# Shaping a nanobody to a mixed polar and hydrophobic site

How can a few loops cover greasy side chains while also satisfying the charges beside them? That is the problem posed by this site on a nonstructural protein from an unclassified Microviridae, where a helix carrying polar and charged residues lies next to hydrophobic strands. All structures and outcomes here were computed, not measured, with each mutation's effect inferred from the predicted interface.

Target sequence: MPDYRNKRMKVIVCIKDTAARVYGVPFVVQAAAQAVRSLRDEVNSKDSTSDVCKHPSDFELYELATFDEDSGNIAPFELPQLLCRAKDLKESD

Starting nanobody: QVQLVESGGGLVQPGGSLRLSCAASRSISDFNYVGWYRQAPGKERESVASHRVLFGTNYADSVKGRFTISRDNAKNTVYLQMNSLKPEDTAVYYCTTKPFFADEPSWGQGTQVTVSS

Predicted structure:
Amino acid sequence: MPDYRNKRMKVIVCIKDTAARVYGVPFVVQAAAQAVRSLRDEVNSKDSTSDVCKHPSDFELYELATFDEDSGNIAPFELPQLLCRAKDLKESD
Amino acid sequence: QVQLVESGGGLVQPGGSLRLSCAASRSISDFNYVGWYRQAPGKERESVASHRVLFGTNYADSVKGRFTISRDNAKNTVYLQMNSLKPEDTAVYYCTTKPFFADEPSWGQGTQVTVSS
Repeated sequence: MPDYRNKRMKVIVCIKDTAARVYGVPFVVQAAAQAVRSLRDEVNSKDSTSDVCKHPSDFELYELATFDEDSGNIAPFELPQLLCRAKDLKESD
Repeated sequence: QVQLVESGGGLVQPGGSLRLSCAASRSISDFNYVGWYRQAPGKERESVASHRVLFGTNYADSVKGRFTISRDNAKNTVYLQMNSLKPEDTAVYYCTTKPFFADEPSWGQGTQVTVSS
């Protein structure tokens, strides 16, 4: 929560399909931790039929840029920054 | 804890439209998931429309092209626009949300939609 103290500075994230070598639709979140939690919940969902849930080894989560809601400025990183791999979020049953 | 209050249900003729509203007690910008489910008498509760961060918007095949989920963050409200209603759409409709760090989703009490001549 300390990382969220500037509510106007957001991050842009997306999931990469490493088998297809394609980045997915980008999303804006308040912080990278929210995106990691969203992916963790999806990978461990008992009700999901998503490709991420079925094949977590193929998917990685990246941070692409910061987004300043006050100015409209998007500041991309030089390269997408790997946040985590979906397979590493799978919880033991 | 998030409290959810649905409104906008009622009786409508086939081919008609309704807009359901779901007012949340907290900012909806903190939600990983917002969605609408419905349950008809004698049937299992089913997902109708949803939006998940990272995974986008999804609709049940039976409502695709007729229903639209949307949100207004300033009003902390999620909507379901229901067009071209059919008798098969008769059900109790439930709003559900899940904040990013909650362990379980929150549910509303439901609103009745009846499509009948």

Numbering runs sequentially along each chain, without an antibody scheme. At the start, the binder's CDR2 covered the hydrophobic surface, while CDR1 and CDR3 met the helix. Each round was compared with the best design so far, called the reference.

## Round 1: F101K and A102Y

The F101K/A102Y variant was predicted to leave the binder about as able to bind, so the reference stayed. In CDR3, F101 had lain against target A33, Q34 and R37, whereas lysine only grazed R37. Y102 kept the hydrogen bond to R37, which runs through the backbone. Elsewhere, binder N32 switched its hydrogen bonding from S38 to Q34, R52 met D41, and L54 lost L39 and L61. Gains and losses may have cancelled.

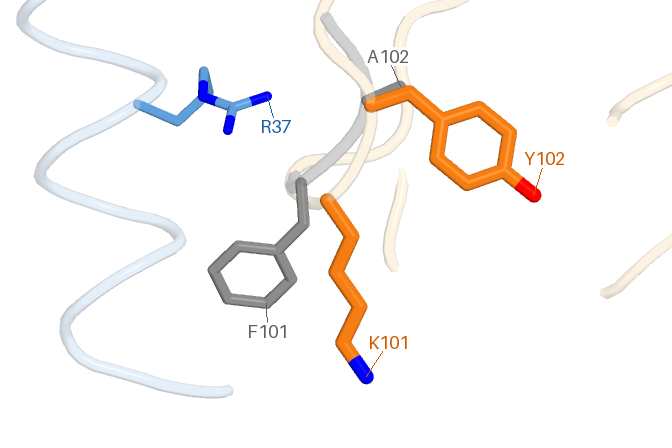
F101K and A102Y near target R37, with the old binder laid onto the new pose, old side chains gray, new ones orange and target residues blue. Dashes in these pictures mark polar contacts in a single prediction; only those that persist from model to model count as bonds in the text.

## Round 2: R52Q and K98R

This variant showed sharply reduced predicted binding and was dropped. Binder R52 in CDR2 had only brushed target F27 and E42, while K98 in CDR3 formed a salt bridge with D41 close to the like-charged R37. A bulkier cation may fit poorly there, but the variant could not be placed reliably, leaving the cause open.

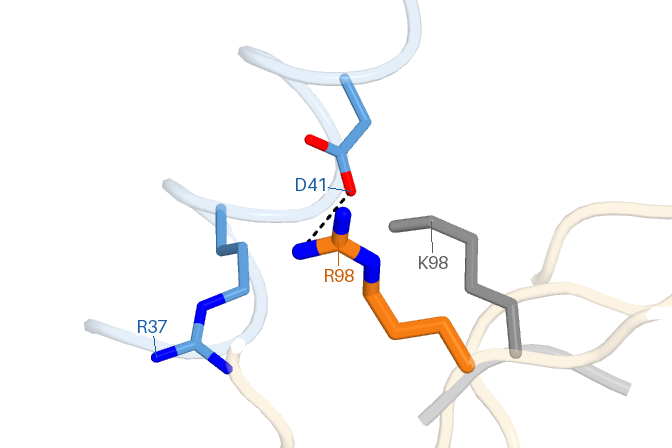
K98R beside target R37 and D41.

## Round 3: N32Y and V53S

The model said these mutations greatly weakened the interface, and neither was kept. Binder N32 in CDR1 and the backbone of V53 in CDR2 had both hydrogen-bonded to target S38. No dependable pose remained, perhaps because tyrosine was too large to sit against the helix.

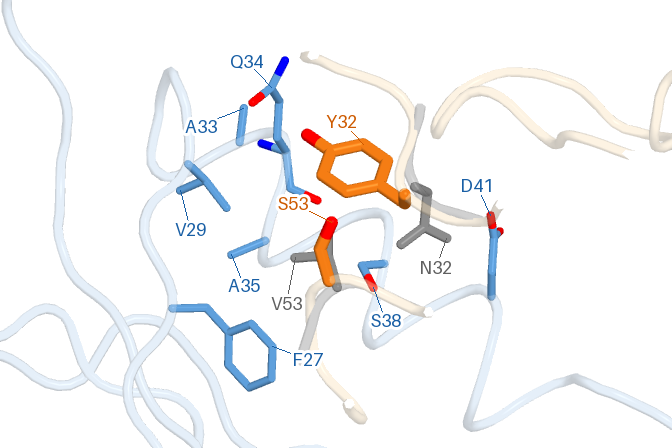
N32Y and V53S laid onto the earlier pose, near target Q34, A35 and S38.

## Round 4: H51P and F100K

Together, these appeared to disfavor binding strongly in the prediction, and were discarded. Binder H51 had no steady target contact, and F100 had rested on target Q34. Proline could have distorted CDR2, or lysine been repelled by target R37, but the pose was too uncertain to tell.

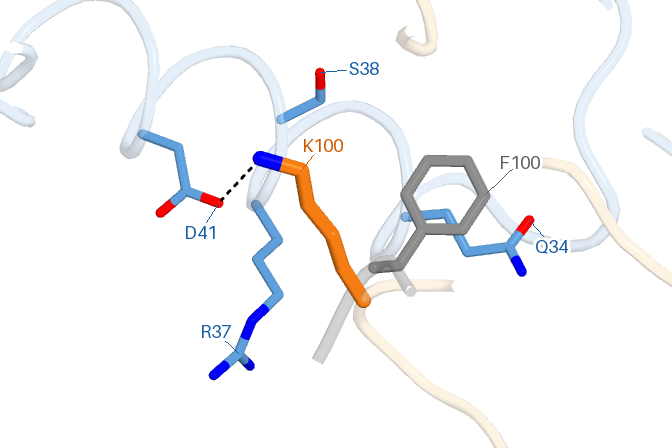
F100K near target Q34, R37, S38 and D41.

## Round 5: N32K and V53M

The N32K/V53M variant was expected to be far less able to bind, and the reference stood. Both binder residues that hydrogen-bonded to target S38 had become longer, and no convincing complex emerged. As in round 3, space beside the helix may have been limiting.

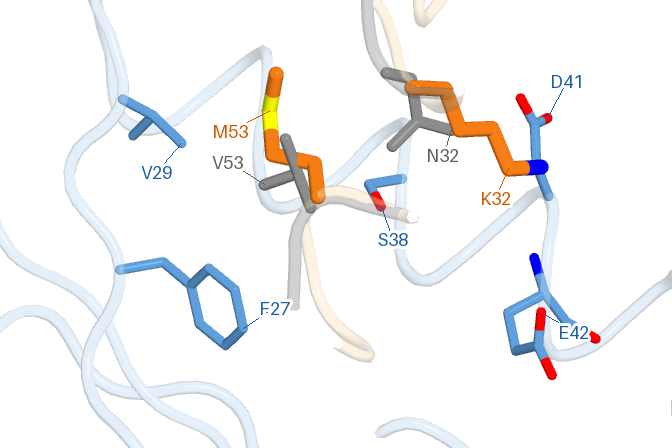
N32K and V53M laid onto the earlier pose, near target F27, V29 and S38.

## Round 6: L54T and F100Q

This pair showed much poorer modelled binding and was rejected. Binder L54 had nestled among target I15, F27, A35, L39 and L61, a patch that the shorter, more polar threonine would probably cover badly. Glutamine also replaced the ring touching Q34, and without a trustworthy pose the effects could not be separated.

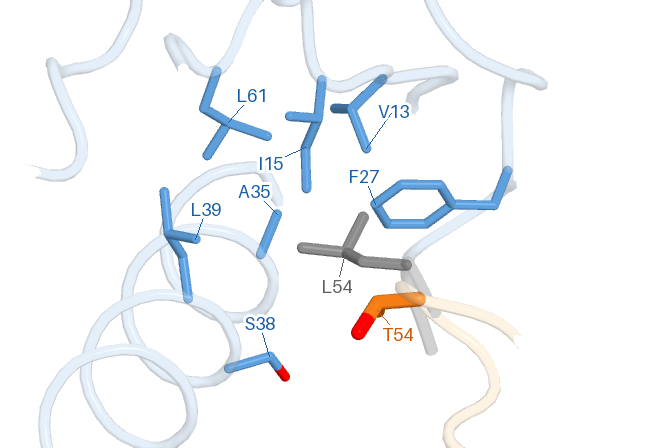
L54T among target I15, F27, A35, L39 and L61.

## Round 7: S29E and N58K

According to the model, these strengthened the interface, and the variant became the reference. In CDR1, S29 had scarcely reached target Q30. The longer glutamate lay against Q30 and formed a salt bridge with K10, despite the nearby negative charge of target E69. Position 58 in CDR2 had no steady contact before or after, making the new ion pair the likelier explanation, though it was not tested alone.

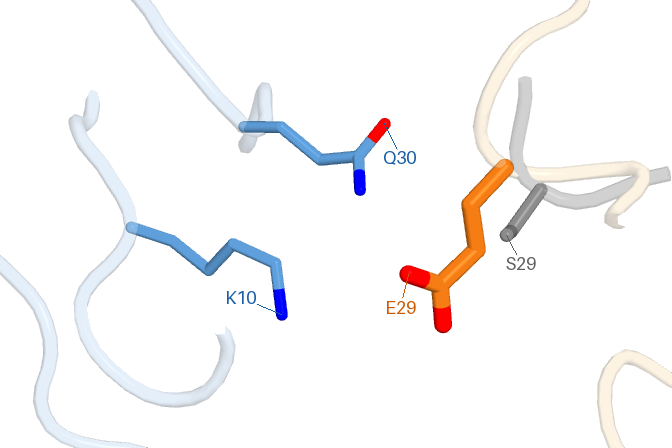
S29E beside target K10 and Q30.

## Round 8: L54I and F100I

In combination, these were computed to disfavor binding heavily and were set aside. Binder L54 had filled the hydrophobic patch and F100 had touched target Q34 and S38, but the variant found no reliable pose. Isoleucine is as greasy as leucine yet branches nearer the backbone, so shape may matter at position 54.

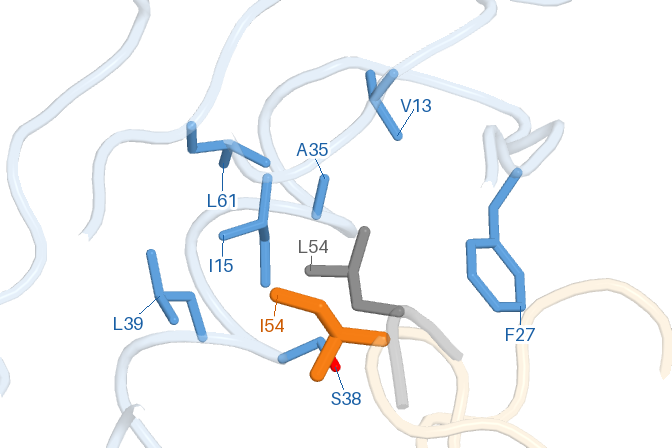
L54I laid onto the earlier pose, among target I15, F27, A35, L39 and L61.

## Round 9: D30G and R52G

The double glycine variant was predicted to be much less able to bind and was not kept. Binder D30 had only skimmed target Q30 and Q34, and R52 likewise F27 and E42. Such light contacts do not explain the loss of a credible pose, though glycine may have loosened both loops.

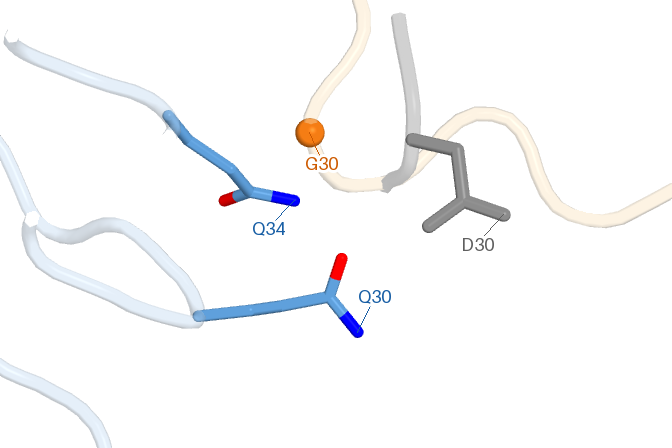
D30G laid onto the earlier pose, near target Q30 and Q34.

## Round 10: F55R and F100G

This variant showed a steep fall in predicted binding and was dropped, its placement uncertain. In CDR2, F55 had covered target I15, E42 and V52. Arginine might pair with E42 but would suit the hydrophobic neighbors poorly, while glycine removed the side chain facing Q34 and S38.

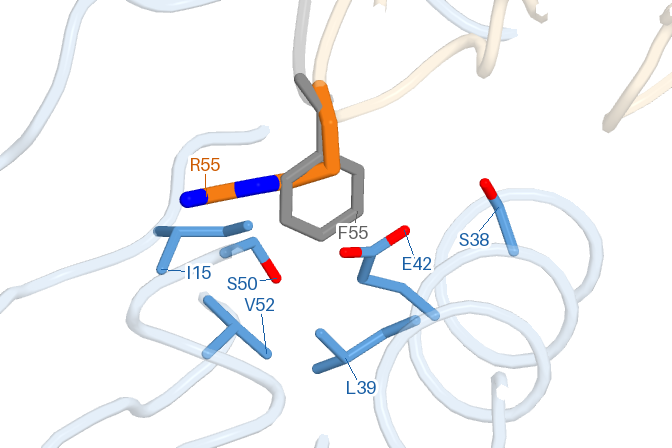
F55R near target I15, E42 and V52.

## Round 11: R52K and P99E

The model indicated a stronger interface, and both mutations entered the reference. Where binder R52 had merely brushed target F27 and E42, lysine formed a salt bridge with E42, suggesting that it placed the same charge more suitably. Position 99 made no steady contact either way, although replacing proline could have helped by altering CDR3.

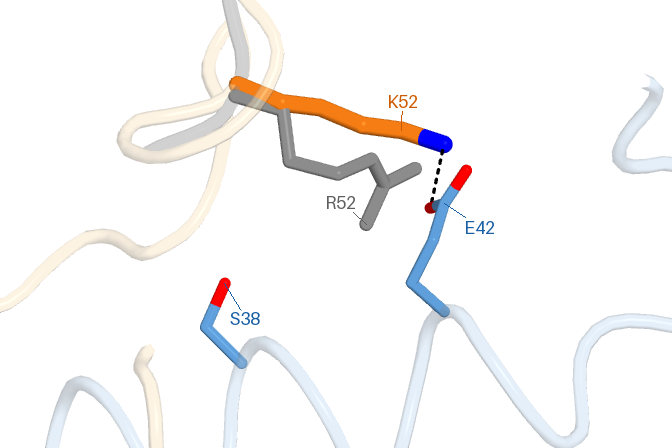
R52K beside target S38 and E42.

## Round 12: E29D and L54W

Jointly, these appeared strongly unfavorable to predicted binding, so the reference held. Binder E29 had bridged to target K10, and L54 had touched I15, F27, A35 and S38. Aspartate may have fallen short, or tryptophan overfilled the patch; no pose was firm enough to decide.

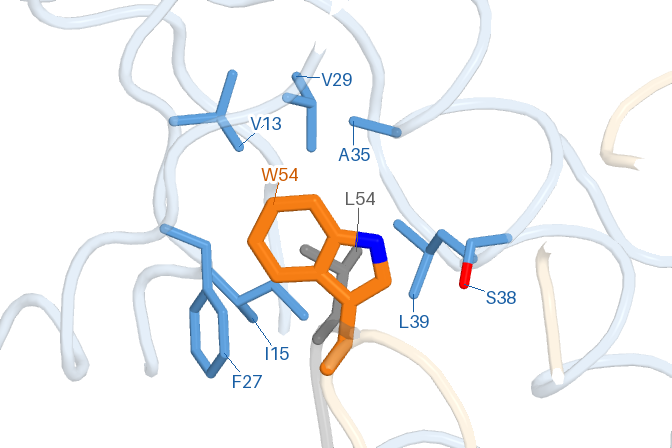
L54W among target I15, F27, A35 and S38.

## Round 13: F55H and F101D

This variant was expected to bind far less well and was discarded. Binder F55 had covered target I15, E42 and V52, and F101 had met A33, Q34 and R37, also bonding to R37 through its backbone. Making both positions more polar plausibly cost nonpolar contact, and the model could no longer settle on a complex.

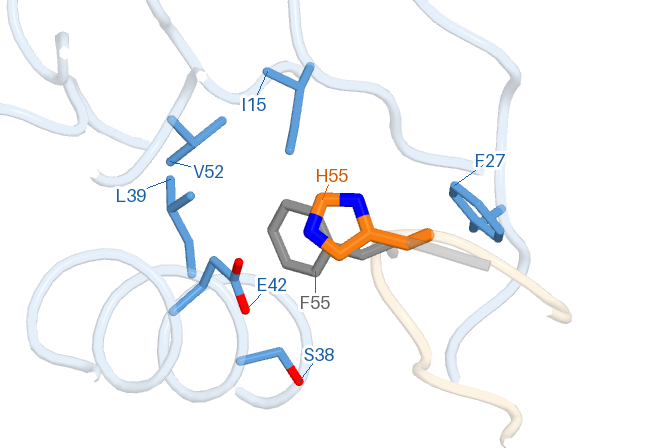
F55H near target I15, E42 and V52.

## Round 14: Y33I and F100V

The Y33I/F100V variant showed improved predicted binding and became the reference. Position 33 in CDR1 had no steady contact in either form. F100 had touched target Q34 and S38, whereas valine touched Q34 and R37. Binder N32 traded its hydrogen bond to S38 for bonds to the side chain and backbone of Q34, E29 gained a backbone hydrogen bond to Q34, and F101 lost touch with it. The smaller side chains may have let CDR1 settle against the helix, though neither was tested alone.

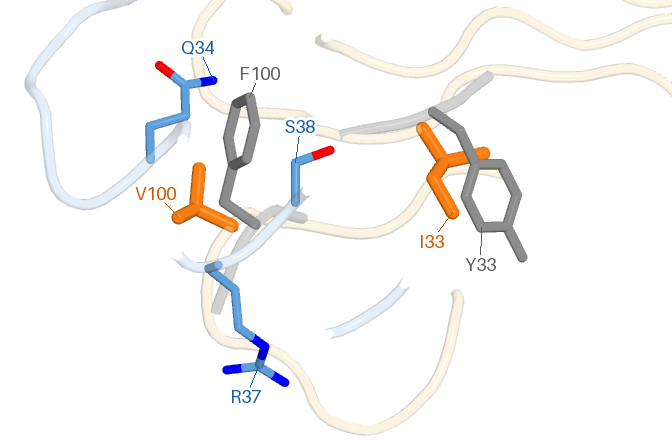
F100V and Y33I near target Q34, R37 and S38.

## Round 15: F101Y and A102D

The model judged the interface much weaker, and neither mutation was kept. Binder F101 had leaned on target R37 and bonded to it through the backbone, while tyrosine only grazed A33 and R37. D102 kept its backbone bond to R37 but added no salt bridge. V53 gained contact with Q34 and V100 a backbone bond to R37, yet E29 lost its bridge to K10 and N32 its contact with S38. The CDR3 changes thus seem to have disturbed CDR1.

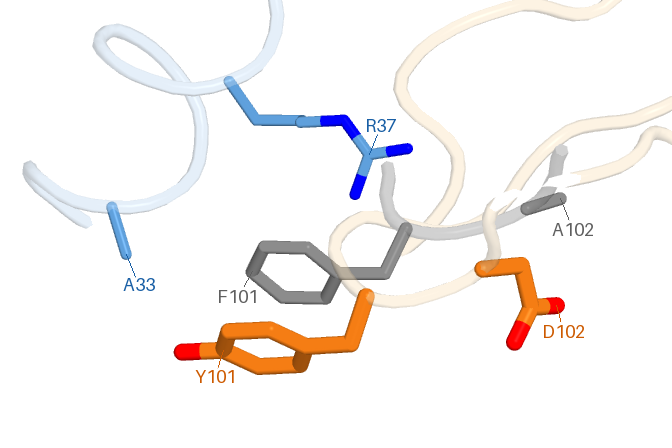
F101Y and A102D near target A33 and R37.

## Round 16: D30F and K52R

Together, these were predicted to disfavor binding severely and were rejected, with no clear pose. Reverting binder K52 probably sacrificed its bridge to target E42, but earlier references had tolerated arginine. That casts suspicion on the bulky phenylalanine replacing D30, at the polar edge near target Q30 and Q34.

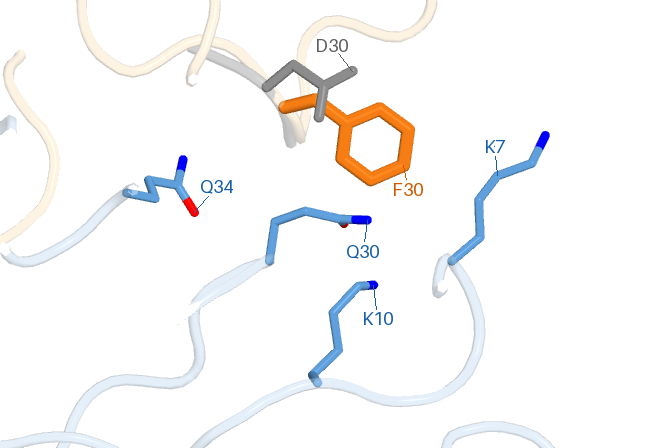
D30F near target K7, K10, Q30 and Q34.

## Round 17: N32D and D103L

This variant was computed to be far less able to bind, lacked a reliable pose and was dropped. Binder N32 had hydrogen-bonded to target Q34, and D103 in CDR3 had paired with R37. Aspartate lacks asparagine's hydrogen bond donor and leucine cannot form a salt bridge, so either could have been costly.

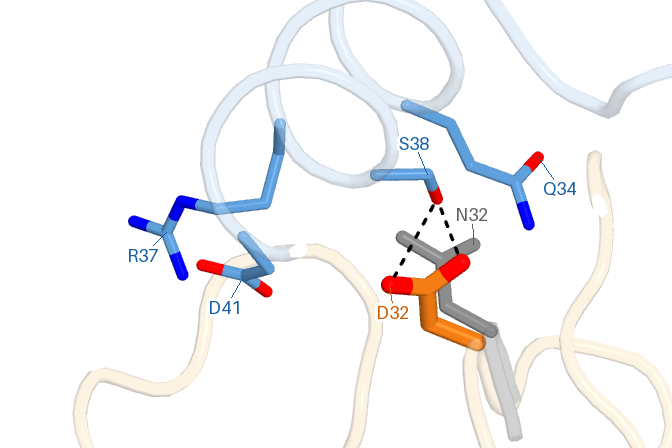
N32D near target Q34, R37, S38 and D41.

## Round 18: V53L and L54Y

This pair showed greatly reduced modelled binding, and the reference stayed. Binder V53 had sat against target S38 and bonded to it through the backbone, with L54 in the hydrophobic patch. Enlarging both may have crowded CDR2 out, though the uncertain pose could not confirm this.

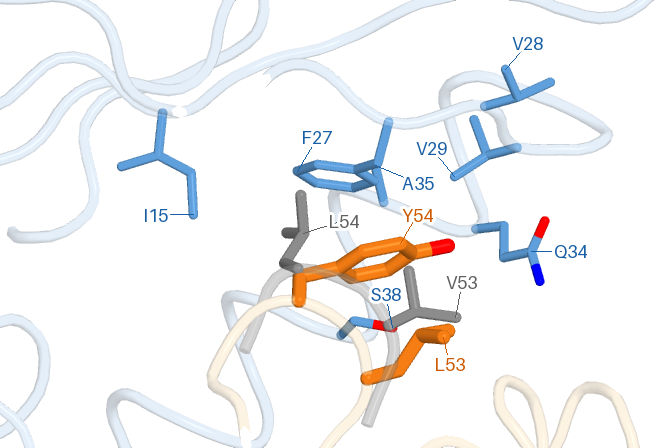
L54Y and V53L laid onto the earlier pose, near target I15, F27, A35 and S38.

## The final design

The best design came from round 14 and carried S29E, Y33I, R52K, N58K, P99E and F100V. Its interface was modelled with confidence, and its predicted binding was far better than at the start.

Final nanobody: QVQLVESGGGLVQPGGSLRLSCAASRSIEDFNIVGWYRQAPGKERESVASHKVLFGTKYADSVKGRFTISRDNAKNTVYLQMNSLKPEDTAVYYCTTKEVFADEPSWGQGTQVTVSS

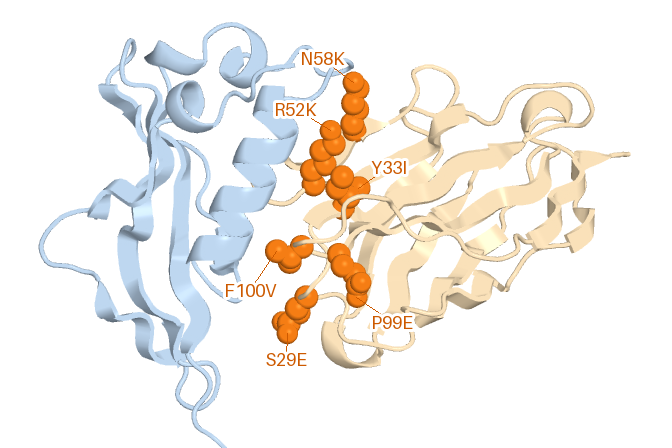
The final complex, with the target pale blue, the binder pale orange and side chains that differ from the start as orange spheres.

## What this target wants

The predictions favor a hydrophobic core in CDR2, with binder L54 among target I15, F27, A35, L39 and L61, and F55 over I15, L39, E42 and V52. Around it they favor well-placed charges: binder E29 to target K10, K52 to E42, K98 to D41, and D103 to R37.

Along the helix, they favor compact side chains: an amide at binder position 32 to hydrogen-bond with target Q34, and valines at 53 and 100 against S38 and Q34/R37 respectively. Binder positions 101 and 102 hold R37 through the backbone and tolerated one pair of replacements, though not another.

The predictions argue against reshaping L54, making F55 polar, adding bulk at 32 or 53, or putting glycine in these loops. Because mutations always came in pairs, each of these single-position preferences remains an inference.